Q: The target is the regulatory protein ArsR: MEQVNAILALAALAQSTRLETFRLLVRHEPDGLPAGDIARALAVPHNTMSTHLNILARAGLVSSERRSRLIVYRADVSRLRDLTLFLVQDCCGGNADLCAPLVEALNPCRSSEKVAP

The starting binder is a nanobody: QVQLVETGGGLVQPGGSLRLSCTASGFTFRYHAMNWVRQAPGKGLEWLSSISVFGTRALYADSVKGRFTISRDNAKNTLYLQMNSLQPDDTAVYFCAKDALYYDEGDMDYWGQGTQVTVSS

Modelled complex:
């Protein structure tokens, strides 16, 4: 991933509604959600939501598909992966003690236990 | 099975305050936008407020904006409504309601039993 694309992705996530949109869509993988459902779930007007979805889509963080009368949005998890790899790529430069806890923490999907509240 | 239980209603003088609570069970509370609605005597249902799944955004009807505050505690599966500057026209049964997912005009699919709020001199 080139630095300019990493900056674009970070800028797209650097807004509360867009960050919540991405997290909500990750929660709803693989089915995704229509824009109307996202807007209601986040308590955001539909036109405002459409603007945020467009920004996320231009950054490659979400994709859309037409299903009958609905446009359904999904998080692009591969873009998230590429951004994460870009941010931590220097961990392979031999300072494993600083990065090892981060690399271990980035494997939450292998844990079947949830953190209790 | 979905259950929503409202508490905190009562009799209050004009200008007074009440805090309503709604305890949820039978569904994953943090996945749903939540609502407060009311029904005054002899009237239809009136939507008052909605709160987002993360609890970070709220919408209000003009009739209550500035006086009522919706909040949620996702760890306790509880929805709240702080009501200030109450007026006699706020007399109603107050319900919490869960949004439906996956279709249409943002329908509310489950309702509590309601709690009575009475504002009188």
């Amino acid at each position: 991933m080139e630095q300019v694309n990493a900056i674009l992705a970070l800028a797209a996530l650097a807004q509360s509604t867009r960050l919540e949109t991405f997290r909500l869509l990750v929660r709803h993988e693989p089915d995704g959600l229509p824009a109307g459902d996202i807007a209601r779930a986040l308590a955001v007007p539909h036109n405002t939501m459409s603007t945020h979805l467009n920004i996320l889509a231009r950054a490659g963080l979400v994709s859309s598909e037409r299903r009958s009368r609905l446009i359904v949005y999904r998080a692009d998890v591969s873009r998230l992966r590429d951004l994460t790899l870009f941010l931590v790529q220097d961990c392979c430069g031999g300072n494993a003690d600083l990065c090892a806890p981060l690399v271990e923490a980035l494997n939450p999907c292998r844990s079947s236990e949830k953190v209790a509240p | 099975q979905v259950q929503l239980v409202e508490t905190g209603g009562g009799l209050v003088q004009p200008g007074g305050s009440l805090r309503l609570s709604c305890t949820a069970s039978g569904f994953t509370f943090r996945y749903h936008a939540m609502n407060w609605v009311r029904q005054a005597p002899g009237k239809g249902l009136e939507w008052l407020s909605s709160i987002s799944v993360f609890g970070t955004r709220a919408l209000y009807a003009d009739s209550v904006k500035g006086r009522f505050t919706i909040s949620r505690d996702n760890a306790k599966n509880t929805l709240y409504l702080q009501m200030n500057s109450l007026q006699p026209d706020d007399t109603a049964v107050y319900f919490c309601a869960k949004d439906a997912l996956y279709y249409d005009e943002g329908d509310m699919d489950y309702w509590g039993q309601g709690t009575q709020v009475t504002v009188s001199s």

How does it sit?

A: CDR2 lies against target E20, R23, R27 and A41 through V44. CDR1 also meets target R27, and CDR3 reaches target L33, D37 and L70. Numbering is sequential along each chain, not an antibody scheme. All structures and effects on binding here are computed predictions, not measurements. Each round is compared with the reference, the best design so far.

Q: What does Y102M do in CDR3?

A: Binder Y102 rests against target L33, and its backbone hydrogen-bonds to target D37. Predicted binding is essentially unchanged, so the start remains the reference. Methionine keeps both contacts, suggesting that neither needs the ring.

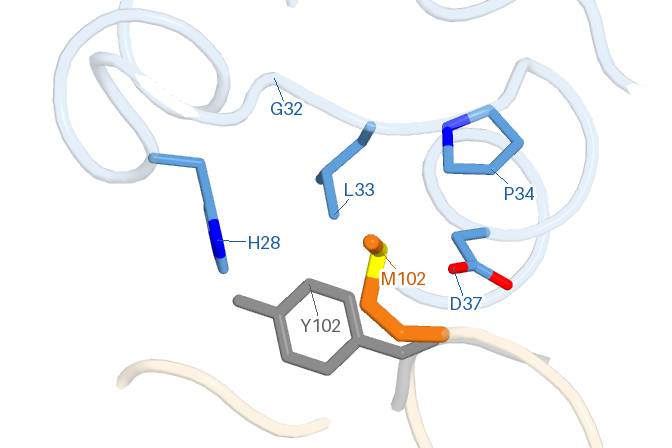
Y102M near target L33 and D37, with the old side chain gray, the new one orange and target residues blue. In every panel, a dashed line is a polar contact in that particular model; only those that persist from model to model count as bonds in the text.

Q: And F54V/G106Q?

A: In CDR2, F54 lies among target E20, R23, R27 and L42, while CDR3's G106 grazes target R40. The variant is predicted to bind far more weakly. No reliable pose emerges. Valine may be too small to replace the ring, though the substitutions aren't separated.

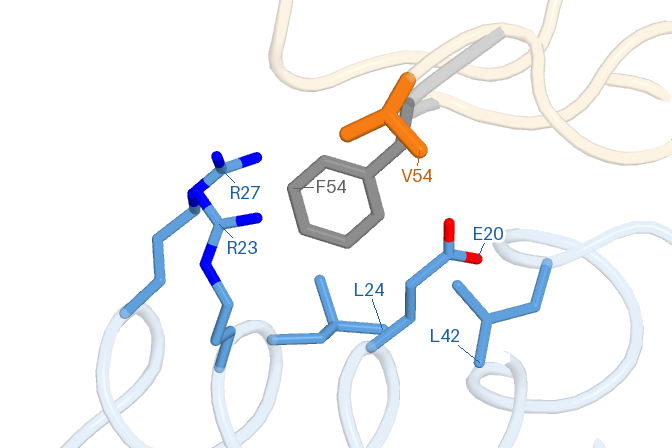
F54V overlaid on the reference pose, with target E20, R23, R27 and L42.

Q: What about A33L in CDR1?

A: Binder A33 only brushes target R40 and A41. The substitution is computed to be favorable and joins the reference. Leucine also touches lightly, but binder D99 gains a salt bridge to target R40, and binder R57 and Y103 gain hydrogen bonds to target L42 and D37, respectively. The added bulk may settle neighboring loops.

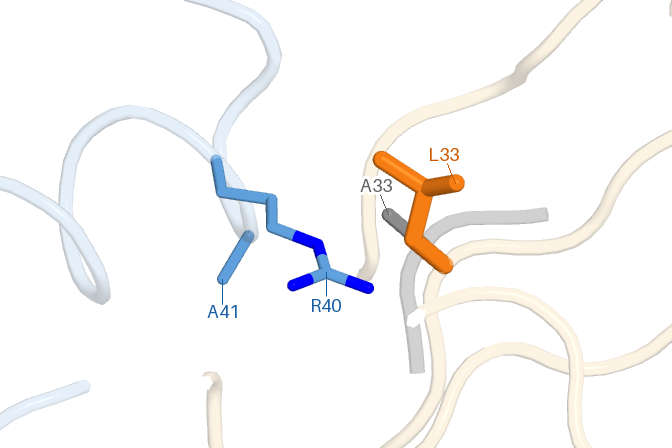
A33L beside target R40 and A41.

Q: How does F54K fare?

A: Binder F54 now contacts target L24 as well. Lysine is predicted to destabilize the complex severely. The binder has no dependable placement, plausibly because a positive charge replaces the ring between target R23 and R27.

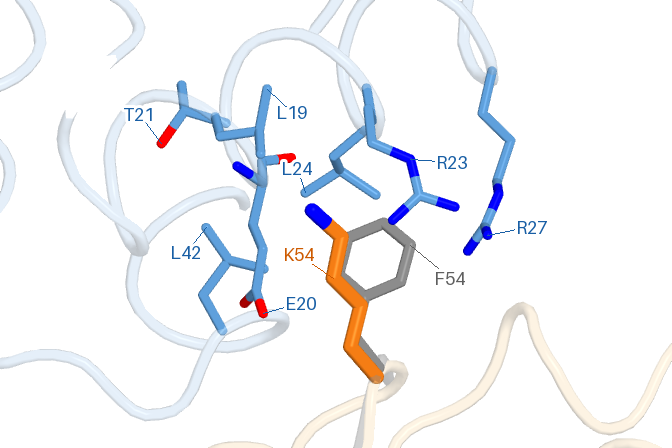
F54K overlaid on the reference pose, with target R23, L24 and R27.

Q: And V53I/F54Q?

A: Next to that ring, binder V53 sits against target A41, their backbones hydrogen-bonded. The pair comes out far behind in the prediction. With no clear pose, lost aromatic packing is only a likely cause, and isoleucine's share is unknown.

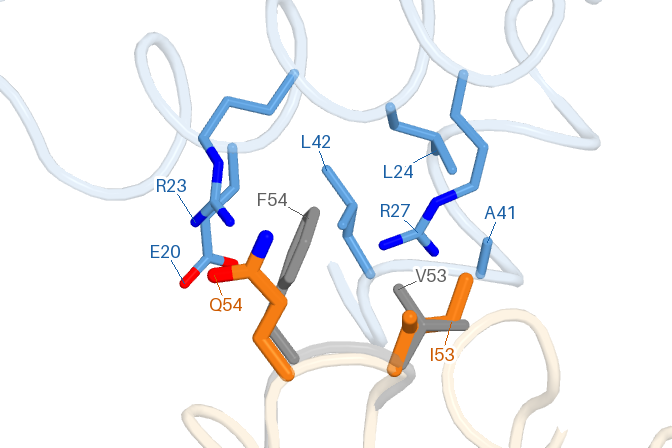
V53I/F54Q overlaid on the reference pose, with target L24, A41 and L42.

Q: What happens with Y31N/D107G?

A: Y31 in CDR1 leans on target R27, and D107 in CDR3 forms a salt bridge with target R40. This variant is predicted to bind more tightly and becomes the reference. Binder N31 meets target H28, while G107 has no lasting contact. Binder A100's backbone now bonds to target R40, and Y103 gains contact with target P34 and L70. A resettled CDR3 may outweigh the lost bridge, but neither substitution can be credited alone.

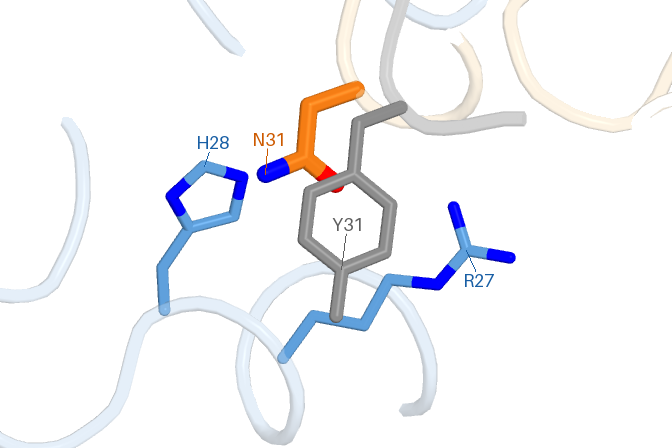
Y31N beside target R27 and H28.

Q: And Y102G/Y103S?

A: Binder Y102 now just skims target D37, while Y103 covers target P34, L70 and V72 and bonds to D37 through its backbone. The pair comes out ahead in the prediction and is carried forward. G102's backbone bonds to target D37, and S103 touches little. Binder D104 gains contacts with target P34 and G36, and binder L33 with target R40, though R57 loses its bond to target L42. Smaller side chains probably let the loop's backbone approach.

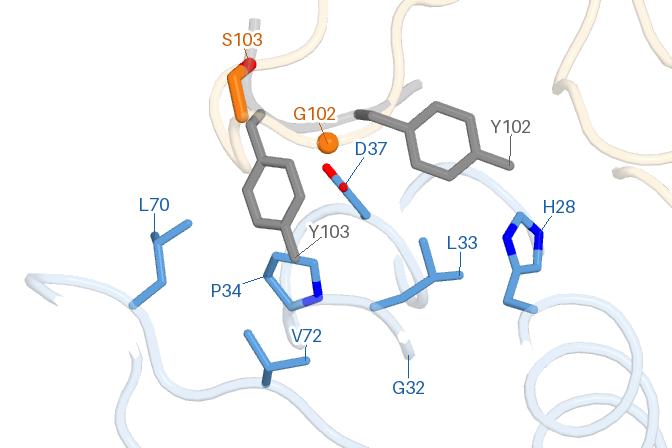
Y102G/Y103S near target P34, D37, L70 and V72.

Q: What does G106Y do?

A: Binder G106 scarcely reaches target R40. Tyrosine is computed to be unfavorable. It finds no steady partner, and packing against target P34, R40 and A43 is lost elsewhere, perhaps because the loop's shape relies on glycine.

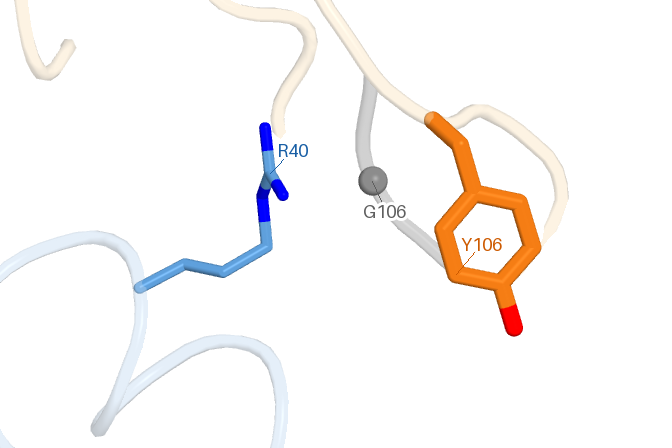
G106Y near target R40.

Q: How about L33M/R57K?

A: Binder L33 touches target R40 and A43. R57, in CDR2, hydrogen-bonds to target S16 and T17 and lies along A43 and V44. Predicted binding is weaker. Both new residues lose target A43, lysine also loses S16, and binder D104 drops its bond to target D37's backbone. Lysine probably cannot bridge two partners as arginine's branched tip does, though methionine may contribute.

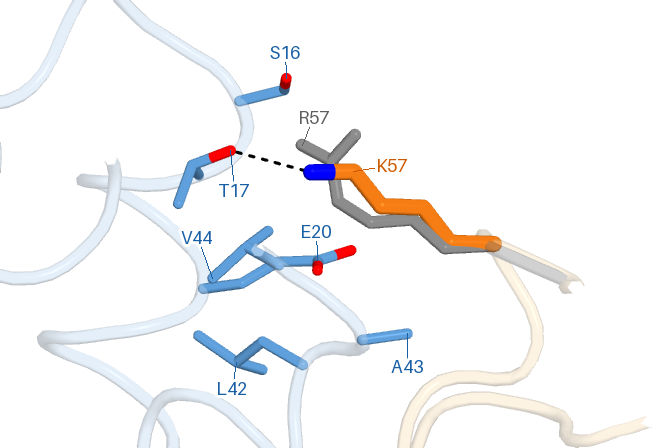
R57K near target S16, T17, A43 and V44.

Q: And V53L?

A: Binder V53 holds target A41 through packing and a backbone bond. Leucine is computed to be strongly unfavorable. It keeps both and adds target L42, and CDR1 gains contacts too. However, binder F54 loses target L24, and D104 loses target P34 and G36. The longer side chain may shift the binder out of register.

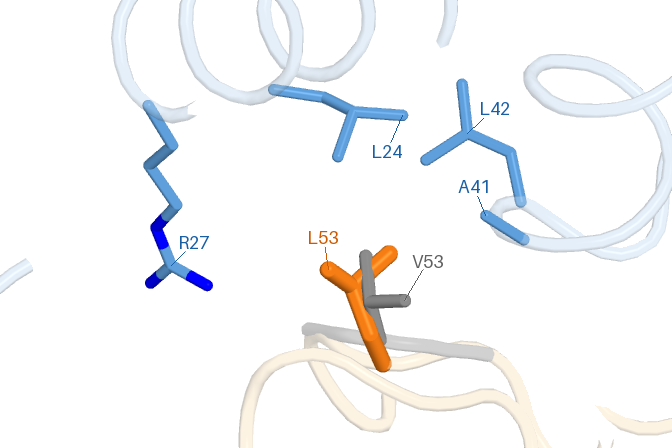
V53L among target L24, R27, A41 and L42.

Q: What about L33E?

A: Binder L33 rests on target R40 and A43. Glutamate is predicted to destabilize the complex greatly. No trustworthy pose remains. Despite the nearby arginine, this spot may be too enclosed for a charge.

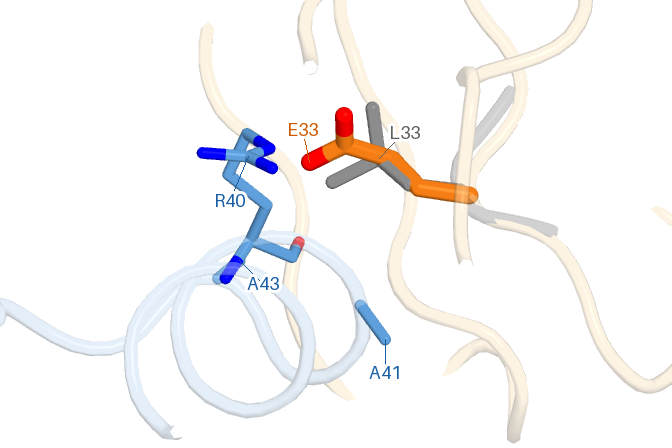
L33E beside target R40, A41 and A43.

Q: And D99G/S103D in CDR3?

A: Binder D99 pairs with target R40, and S103 brushes target D37 and L70. The variant falls behind in the prediction. Neither new residue holds a contact, and binder D104 loses target P34 and G36, although R57 regains target L42. The missing salt bridge, a new acid near target D37, or both could be responsible.

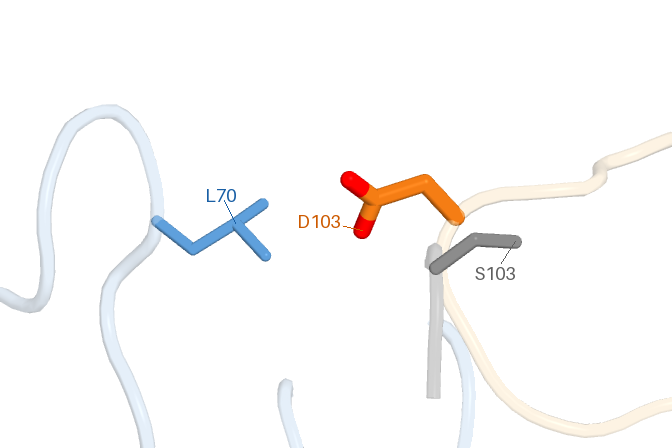
S103D near target L70.

Q: What comes of F54Q/A100D?

A: Binder F54 spans the patch around target L24 and L42, and A100's backbone bonds to target R40. Binding is predicted to be much weaker. The pose is unresolved, as with the other F54 replacements, which points toward the missing ring without clearing A100D.

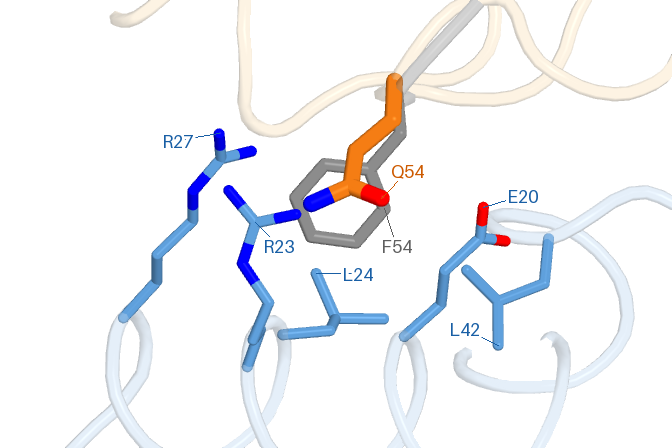
F54Q overlaid on the reference pose, with target E20, L24, R27 and L42.

Q: And R57F/D99E?

A: Binder R57 bonds to target S16 and T17, and D99 to target R40. Together the substitutions are computed to be highly unfavorable. New contacts cannot be assigned reliably. Phenylalanine lacks arginine's hydrogen-bond donors and glutamate lengthens the acid, so either might spoil the fit.

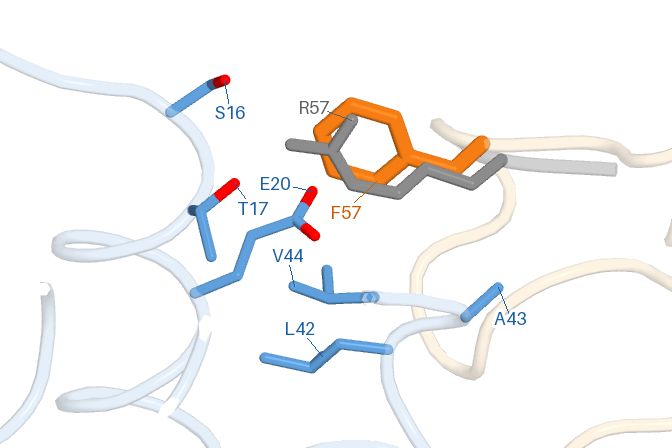
R57F near target S16, T17, A43 and V44.

Q: How does S52D/D99T do?

A: S52 in CDR2 nestles against target L42, while binder D99 supplies that bridge to R40. The pair lands far behind in the prediction, without a convincing pose. Burying an acid against leucine and removing the bridge could both be costly.

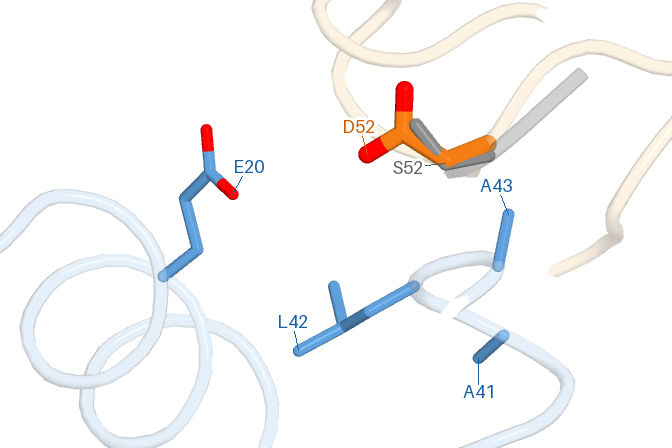
S52D near target E20, A41, L42 and A43.

Q: What about T56N/L101R?

A: T56 in CDR2 touches and hydrogen-bonds to target E20, and L101 in CDR3 lies against target D37. The variant is predicted to bind more weakly. N56 keeps only the hydrogen bond, while R101 adds target H28 and L33. Contacts with target L24, P34 and R40 slip elsewhere, which may outweigh those gains.

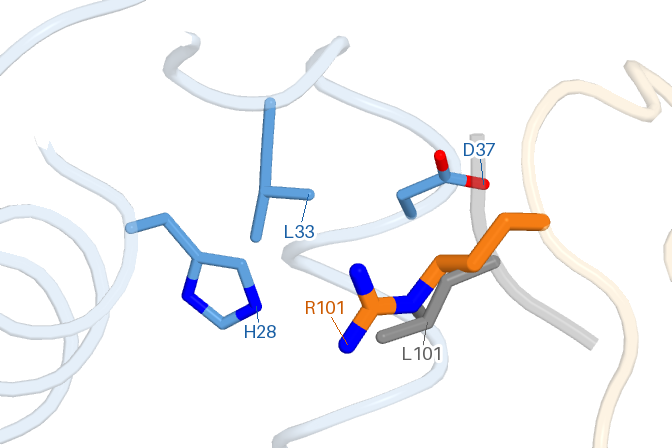
L101R beside target H28, L33 and D37.

Q: And D104W?

A: Binder D104 touches target P34 and L70 and hydrogen-bonds with G36, D37 and R40, despite sharing D37's charge. Tryptophan is predicted to destabilize the complex. It makes no stable contact, probably because a large ring cannot replace a small acid accepting bonds from the target's backbone.

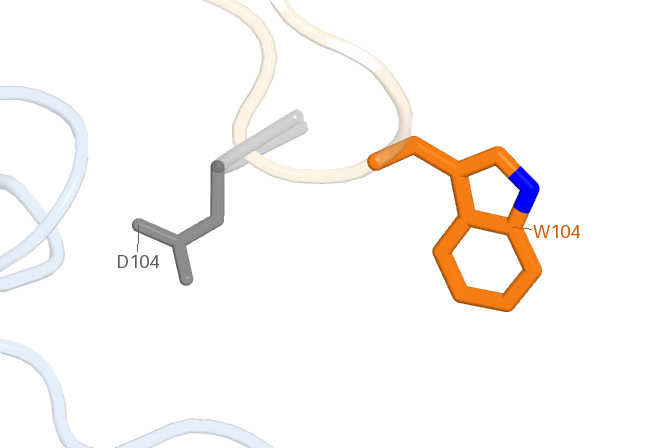
D104W, with the old binder laid onto the new pose.

Q: What does L101N/D104R do?

A: Binder L101 leans on target D37, beside D104's hydrogen-bond network. This pair is computed to be unfavorable. Neither replacement keeps a steady contact. Although arginine's charge complements target D37, aspartate's fit seems to matter more, and losing leucine may add to the cost.

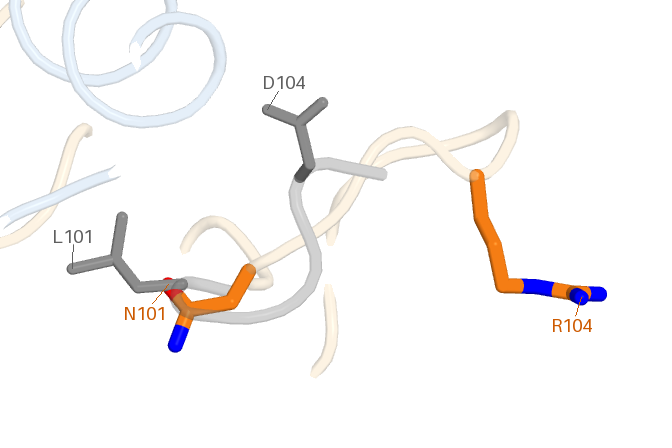
L101N/D104R, with the old binder laid onto the new pose.

Q: Which design ranks highest overall?

A: The one carrying Y31N/A33L/Y102G/Y103S/D107G, predicted to bind far more tightly than the start, with a confidently modelled interface: QVQLVETGGGLVQPGGSLRLSCTASGFTFRNHLMNWVRQAPGKGLEWLSSISVFGTRALYADSVKGRFTISRDNAKNTLYLQMNSLQPDDTAVYFCAKDALGSDEGGMDYWGQGTQVTVSS

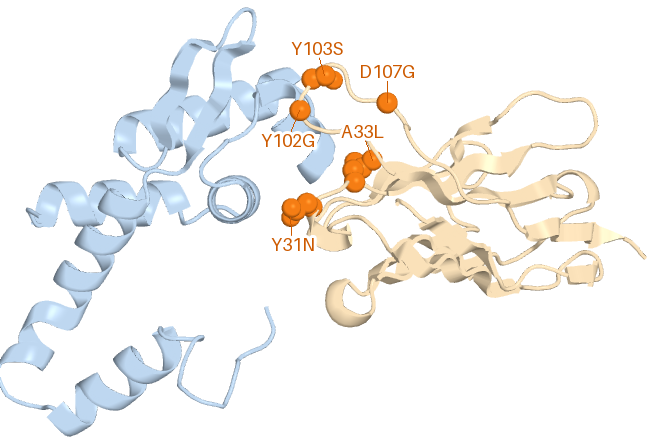
The whole final complex, with the target pale blue, the binder pale orange and side chains that differ from the start as orange spheres.

Q: What does this target want from a binder?

A: In CDR2, the predictions favor aromatic F54 against the target helix bearing E20 to R27, compact V53 at target A41, and R57 reaching target S16 and T17. Small, neutral S52 and T56 also appear useful, though, like R57 and D99, they change only in paired substitutions. In CDR1, position 33 prefers leucine to alanine or glutamate.

In CDR3, they favor D99 opposite target R40, small residues at 102 and 103 together, glycine at 106, and D104 against the backbone of target G36 and D37. They argue against charge at binder 33 or 54, extra bulk at 53, 104 or 106, and new local contacts that come at the expense of the fit around F54 and D104.